# Mutating a minibinder against a DUF503 domain-containing protein

The target was a DUF503 domain-containing protein from Planctomycetota.

Target sequence: MIALGVSIGVHPWFANVAARPRWASMVIGVLQVELGIDGARSLKDKRRVVSSLKDRLHRHHQVSVAEVGSQDDCQVAIIGIVLASSDVSHCQSVLDRILVRIRDLRGCALNDQTTEILTGR

Starting binder, 68 residues: MDEFRASLLGLNGPDSAFVRLLVEAFLNFLRAEGAGGHSNPEVARRLLRRMRRFLRRRRRLLRRRRRS

All structures and binding effects described here came from prediction, and none was measured at the bench.

## Trial 1

Two mutations went into the binder's third helix: leucine 47 to phenylalanine and leucine 61 to arginine. Leu47 had packed against target Met26, Ile28 and Thr119, while Leu61 had no lasting contact.

With this pair, the binder was predicted to bind more tightly, and the variant became the parent. Phe47 rested on target Ile28, and Arg61 formed a salt bridge with target Glu116. Either the larger nonpolar side chain or the new charge pair could have helped.

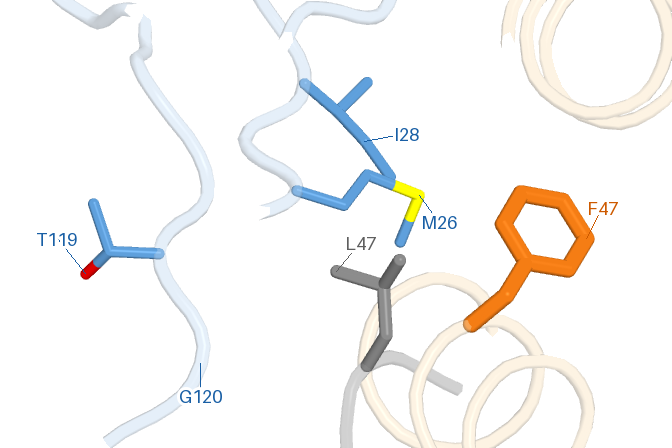
Leucine 47 to phenylalanine near target Met26, Ile28 and Thr119, with the old side chain gray, the new one orange and target residues blue. Here and below, any dashes link polar atoms that lie close in one sampled model; the text goes by what most predictions agree on, which may be fewer bonds.

## Trial 2

This trial combined alanine 25 to threonine, in the second helix, with glutamate 42 to tyrosine, arginine 46 to isoleucine and arginine 58 to leucine, in the third. Ala25 had sat against target Val82 and Leu83, Glu42 had grazed Trp23, and Arg58 had hydrogen-bonded to Gln32 and the Val68 backbone. Arg46 had no stable partner.

In silico, the set lowered affinity sharply, so the parent stayed. The binder shifted, and its Arg61 traded target Glu116 for Asp112. Thr25 hydrogen-bonded to target Ser64 and Ile46 met Gly120, but Leu58 merely leaned on Gln32. Crowding at position 25 or the lost Arg58 hydrogen bonds may have been responsible.

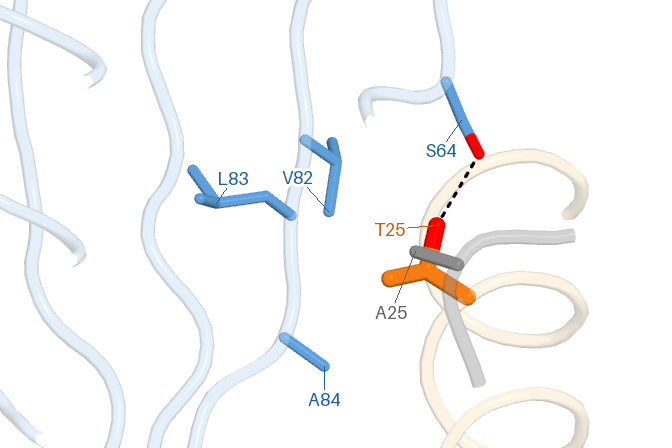
Alanine 25 to threonine beside target Ser64, Val82, Leu83 and Ala84.

## Trial 3

The only mutation was arginine 50 to leucine, in the third helix. Arg50 had hydrogen-bonded to the backbone of target Met26 and lain against Thr119.

Predicted affinity improved, and the mutation was carried forward. Leu50 packed against target Ile28, Leu118 and Thr119, while binder Arg46 took over the Met26 backbone bond and added one to Thr119. Leucine probably suited this largely nonpolar patch better than a long, charged side chain.

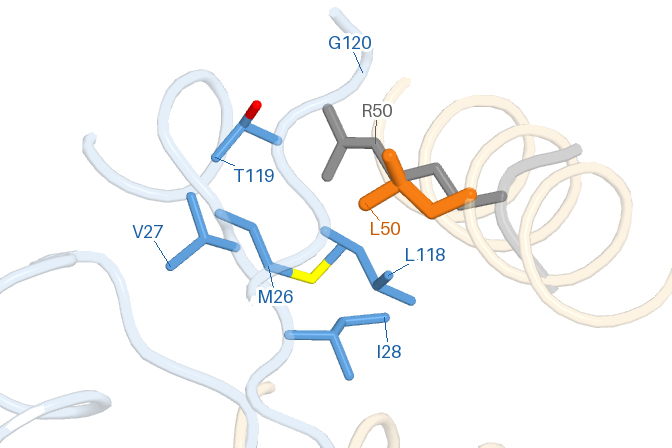
Arginine 50 to leucine among target Met26, Ile28, Leu118 and Thr119.

## Trial 4

Glutamate 24 to glutamine, in the second helix, was paired with valine 43 to alanine, in the third. Glu24 had only brushed target Ser64, and Val43 had packed against Trp23.

The pair hardly moved predicted binding, and the parent was kept. Gln24 settled against target Ser64 and Ala43 still reached Trp23, suggesting that this contact did not need valine's bulk.

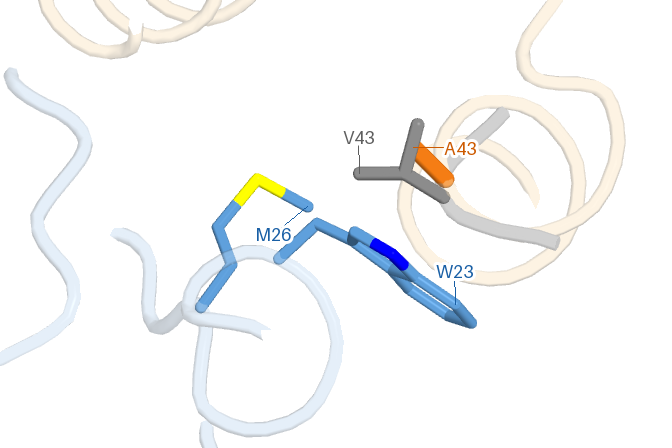
Valine 43 to alanine near target Trp23 and Met26.

## Trial 5

The mutations were phenylalanine 29 to alanine, arginine 46 to glutamate, phenylalanine 47 to tyrosine and arginine 61 to valine. From the second helix, Phe29 had covered target Trp23, Met26, Ala84, Ser85 and Ser86. Arg46 had bonded to the target's Met26 and Thr119 backbones, Phe47 had touched Ile28, and Arg61 had paired with Glu116.

Against this variant, the parent held a large advantage in predicted binding. Ala29 reached only target Ala84, Glu46 lost the backbone bonds, and Val61 lost the salt bridge, though Tyr47 contacted Met26 and Ile28. Any of these losses could have contributed.

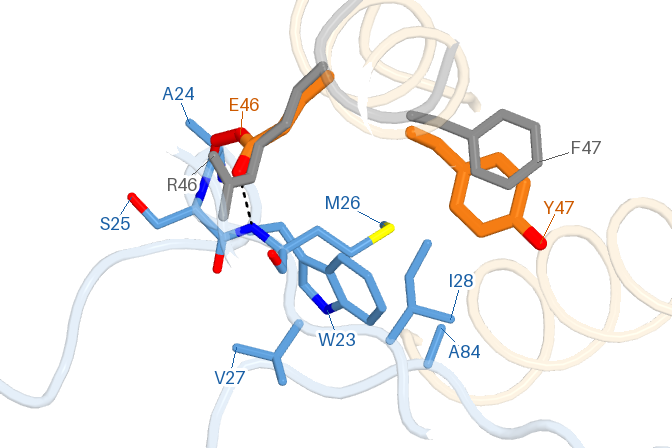
Arginine 46 to glutamate and phenylalanine 47 to tyrosine near target Trp23, Met26 and Ile28.

## Trial 6

Phenylalanine 29 to tyrosine was tried with arginine 53 to tyrosine. Phe29 had spanned target Trp23, Met26 and Ala84 to Ser86, and Arg53, in the third helix, had hydrogen-bonded to the Gly120 backbone.

As far as predicted binding went, the pair was neutral and was not adopted. Tyr29 kept those contacts except Trp23 and hydrogen-bonded to target Ser86, while Tyr53 made no lasting contact. Retaining an aromatic ring at position 29 probably preserved the important packing.

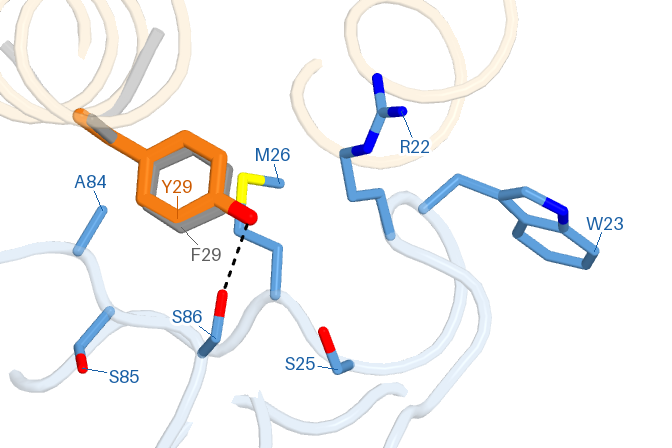
Phenylalanine 29 to tyrosine beside target Trp23, Met26, Ala84, Ser85 and Ser86.

## Trial 7

Next came phenylalanine 29 to isoleucine and arginine 46 to tryptophan. These replaced the ring lying between target Trp23 and Ser86, and the side chain bonded to the Met26 and Thr119 backbones.

With both mutations, the binder was predicted to bind far less tightly, and the parent remained. Ile29 touched only target Met26 and Ala84, and binder Ala25 and Phe26 lost their packing. Trp46 lay against target Trp23, Met26 and Gly120. A branched side chain may have been a poor substitute for the flat ring, although Trp46 could share the blame.

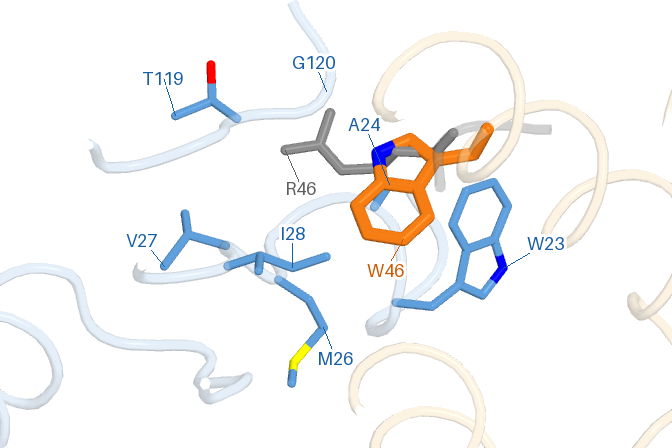
Arginine 46 to tryptophan near target Trp23, Met26, Thr119 and Gly120.

## Trial 8

Glutamate 24 to glutamine returned, now with glutamate 42 to alanine. Glu24 had skimmed target Ser64, and Glu42 had rested on Trp23.

In silico, the mutations left affinity essentially unchanged, so neither was kept. Gln24 packed against target Ser64 and Ala42 against Trp23. Neither negative charge seemed important.

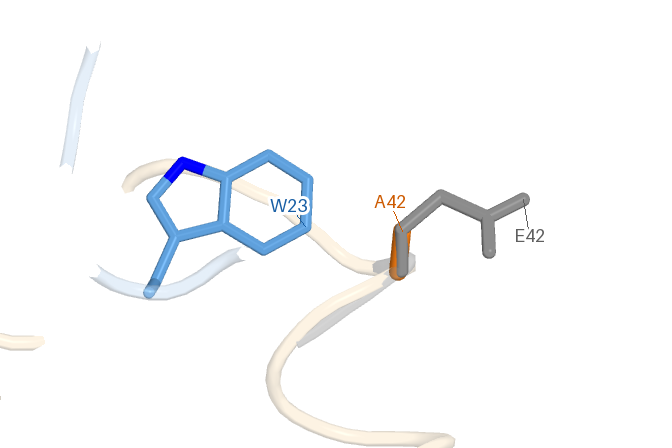
Glutamate 42 to alanine beside target Trp23.

## Trial 9

This variant carried alanine 17 to glutamate, glutamate 42 to aspartate, phenylalanine 47 to glutamine and leucine 50 to proline. Ala17, in the second helix, had touched target Val68. Glu42 had contacted Trp23, Phe47 Ile28, and Leu50 Ile28, Leu118 and Thr119.

Predicted affinity was badly compromised, and the parent stayed. Glu17 remained on target Val68 and Gln47 bonded to the Met26 backbone, but Asp42 lost contact and Pro50 kept only Thr119. Binder Arg46 also lost its backbone bonds. Proline, which cannot donate a helical hydrogen bond, was a plausible culprit, as was polar glutamine on nonpolar Ile28.

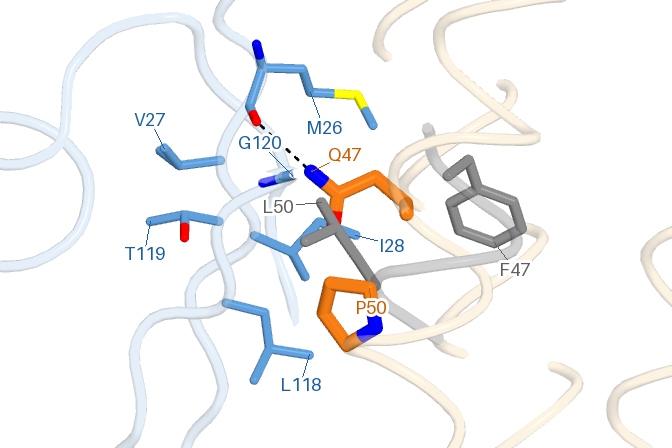
Leucine 50 to proline and phenylalanine 47 to glutamine near target Met26, Ile28, Leu118 and Thr119.

## Trial 10

Leucine 22 to aspartate and phenylalanine 26 to alanine both fell in the second helix. Leu22 had lightly touched target Ile28, Val30 and Val82, and Phe26 had packed against Met26.

The pair severely impaired predicted binding and was dropped. No reliable bound arrangement emerged, so new contacts could not be assigned. Putting a charge against nonpolar strands while removing a large ring probably undermined the interface, and perhaps the binder's own core.

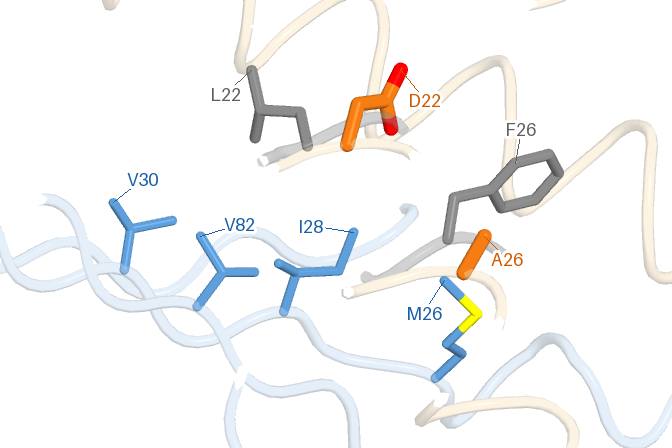
Leucine 22 to aspartate and phenylalanine 26 to alanine near target Met26, Ile28, Val30 and Val82.

## Trial 11

Phenylalanine 29 to threonine was combined with arginine 46 to tyrosine. Phe29 had lain across target Trp23, Met26 and Ala84 to Ser86, and Arg46 had bonded to the Met26 and Thr119 backbones.

In predicted binding, the advantage went to the parent, which was retained. Tyr46 packed against target Trp23, Met26 and Gly120 and made backbone hydrogen bonds, but Thr29 reached only Ala84. Each variant lacking a ring at position 29 had fared worse, though each had also changed position 46.

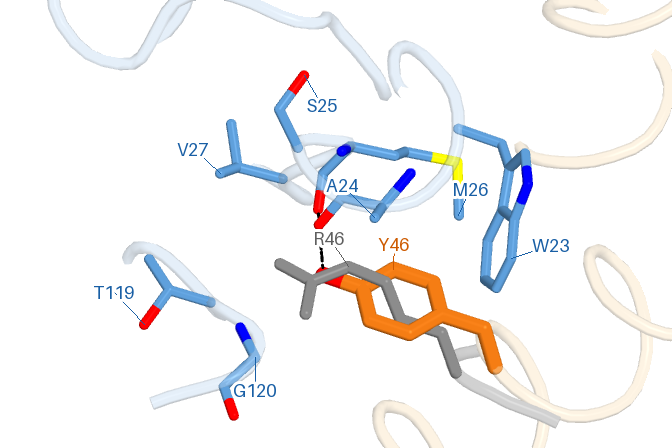
Arginine 46 to tyrosine near target Trp23, Met26, Thr119 and Gly120.

## Trial 12

The third helix received asparagine 40 to proline, phenylalanine 47 to tyrosine, leucine 50 to isoleucine and phenylalanine 54 to proline. Asn40 had touched target Trp23, Phe47 Ile28, Leu50 Ile28, Leu118 and Thr119, and Phe54 Val30 and Leu118.

For predicted binding, the set was highly detrimental and was discarded. The binder could not be placed with confidence. Pro54 may have both disrupted the helix and removed nonpolar packing, so the milder substitutions could not be judged.

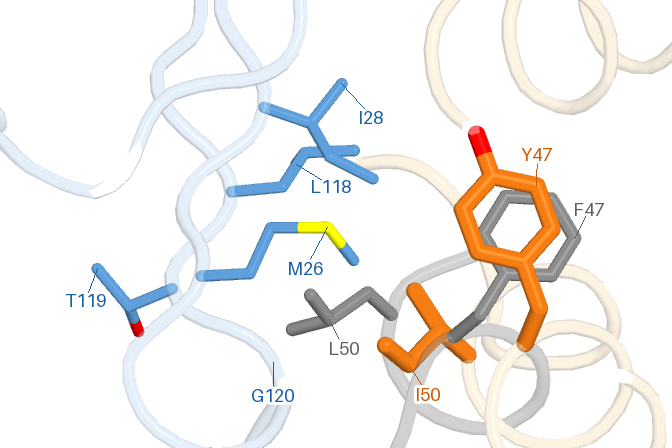
Leucine 50 to isoleucine and phenylalanine 47 to tyrosine near target Met26, Ile28, Leu118 and Thr119.

## Trial 13

The mutations were alanine 25 to histidine and leucine 50 to histidine. Ala25 had fitted against target Val82 and Leu83, and Leu50 against Ile28, Leu118 and Thr119.

With the two histidines, the binder was expected to bind much more weakly, and the parent stood. No trustworthy complex was obtained. As with threonine, histidine may have been too large for position 25, though the polar ring at position 50 could also have hurt.

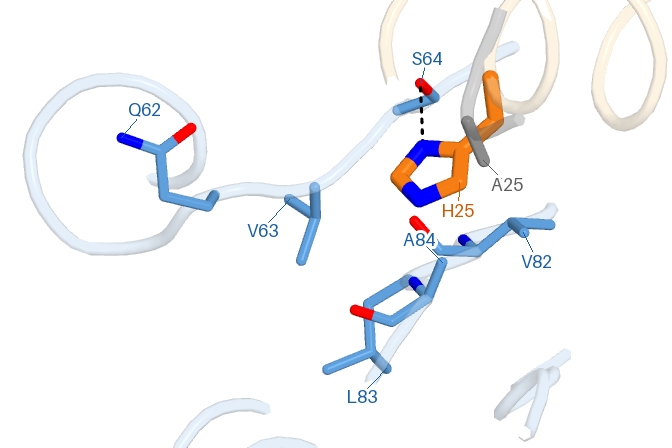
Alanine 25 to histidine near target Ser64, Val82, Leu83 and Ala84.

## Trial 14

This trial brought together proline 14 to serine, alanine 17 to isoleucine and leucine 22 to phenylalanine, all in the second helix, with arginine 46 to isoleucine. Pro14 had no lasting contact, Ala17 had touched target Val68, and Leu22 had just reached Ile28, Val30 and Val82. Arg46 had bonded to the Met26 and Thr119 backbones.

In silico, the set raised affinity, and it became the new parent. Phe22 packed against target Ile28, Val30, Val82 and Leu118, Ile17 covered Val68, and Ser14 grazed it. Ile46 lay on target Met26 without the hydrogen bonds, and binder Phe18 lost target Val30 and Val82. Fuller coverage of the strands by Phe22 was a plausible explanation, but it was not tested alone.

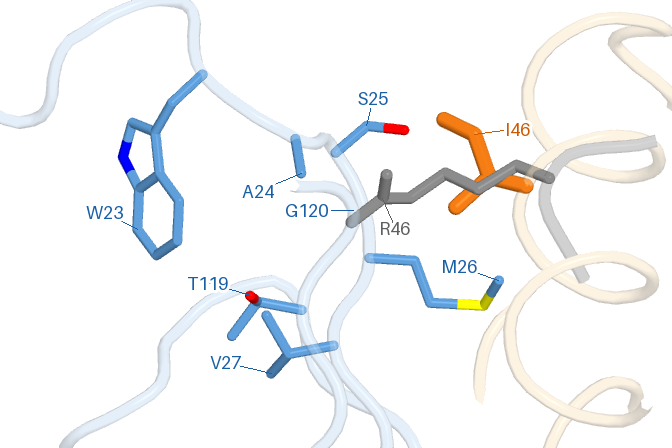
Arginine 46 to isoleucine near target Trp23, Met26, Thr119 and Gly120.

## Trial 15

The mutations were leucine 21 to isoleucine, alanine 25 to glycine, glutamate 33 to histidine and leucine 50 to serine. Leu21, in the second helix, had covered target Ser64, Val65, Ala66, Gly80 and Val82. Ala25 had contacted Val82 and Leu83, Glu33 had brushed Ser86, and Leu50 had packed against Ile28, Leu118 and Thr119.

Predicted affinity was about the same, and the parent was kept. Ile21 lost target Val65 and Ala66, and Gly25 and His33 made only faint contact. Ser50 touched target Leu118 and bonded to the Gly120 backbone, while binder Phe18 regained target Val30 and Val82. These gains may have offset the lost packing, so leucine was not indispensable at position 50.

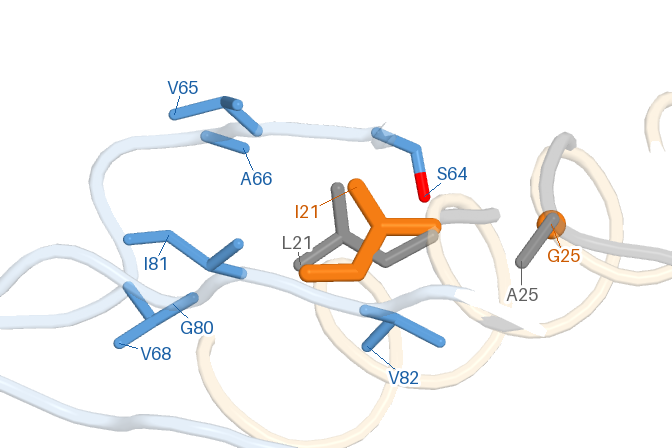
Leucine 21 to isoleucine and alanine 25 to glycine near target Ser64, Val65, Ala66, Gly80 and Val82.

## Trial 16

Alanine 35 to leucine, in the loop after the second helix, was paired with proline 41 to alanine, early in the third. Neither original residue had a lasting target contact.

The pair improved predicted binding and was carried forward. Leu35 only grazed target Trp23, and Ala41 stayed clear. However, binder Phe29 packed against Trp23, the binder's Gly34 backbone hydrogen-bonded to it, and Phe18 regained target Val82. The effect was probably indirect, perhaps through a better-seated loop.

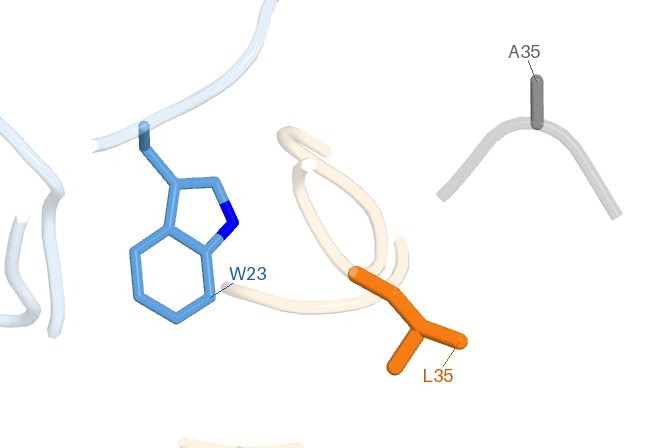
Alanine 35 to leucine near target Trp23, with the old binder laid onto the new pose.

## Trial 17

Serine 16 to arginine and valine 19 to isoleucine changed two second-helix residues that had no persistent target contact.

In predicted binding, variant and parent tied, and the parent stayed. Neither new side chain engaged the target, which probably explained the result. Binder Phe18 gained target Val30, while Ile46 lost Met26.

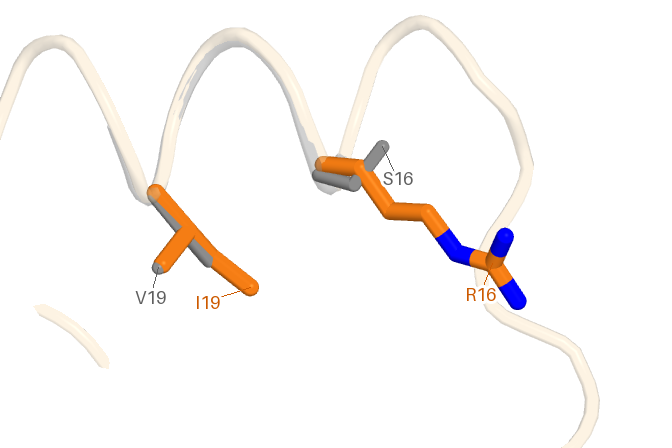
Serine 16 to arginine and valine 19 to isoleucine, with no target residue close enough to draw.

## Trial 18

Phenylalanine 4 to isoleucine altered the binder's first helix, where Phe4 had made no stable contact with the target.

As far as predicted binding went, the mutation was neutral and was not kept. Ile4 also made no stable contact, consistent with a position outside the interface.

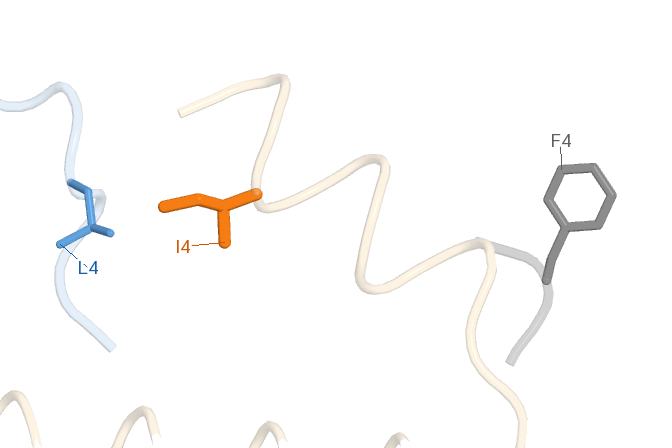
Phenylalanine 4 to isoleucine with target Leu4 shown, and the old binder laid onto the new pose.

## What the predictions favored

The best design came from trial 16 and also carried the mutations of trials 1, 3 and 14. It was predicted to bind far better than the starting binder, with a confidently modelled interface.

Final binder: MDEFRASLLGLNGSDSIFVRLFVEAFLNFLRAEGLGGHSNAEVARIFLRLMRRFLRRRRRRLRRRRRS

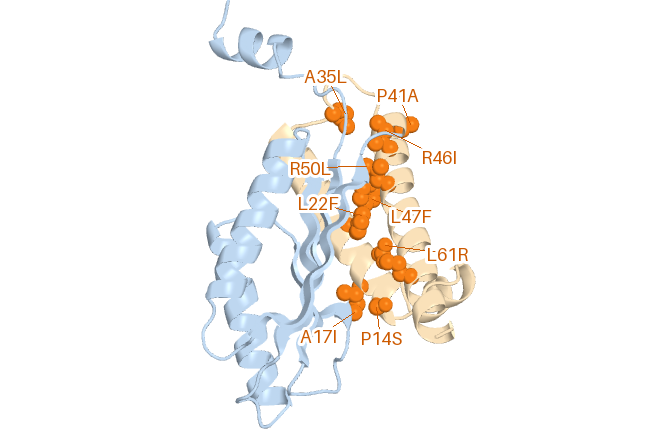
The whole final complex, with the target pale blue, the binder pale orange and side chains differing from the start as orange spheres.

The predictions favored broad nonpolar coverage of the target's strands. From the binder's second helix, Ile17, Phe18, Leu21 and Phe22 covered the surface around target Val30, Ala66, Val68 and Val82. From the third, Phe47, Leu50 and Phe54 covered target Ile28, Val30 and Leu118. A small residue suited binder position 25, and an aromatic ring suited position 29, near target Met26 and Ser86.

At the edges, the favored design paired binder Arg57 and Arg61 with target Glu116, bonded Arg58 to target Gln32, and set its loop against target Trp23. Binder position 46 worked with either arginine or isoleucine.

The changes to avoid, mostly inferred from combined mutations, were a charge at binder position 22 together with loss of Phe26, added bulk at 25, loss of the ring at 29, and proline in the middle of the third helix.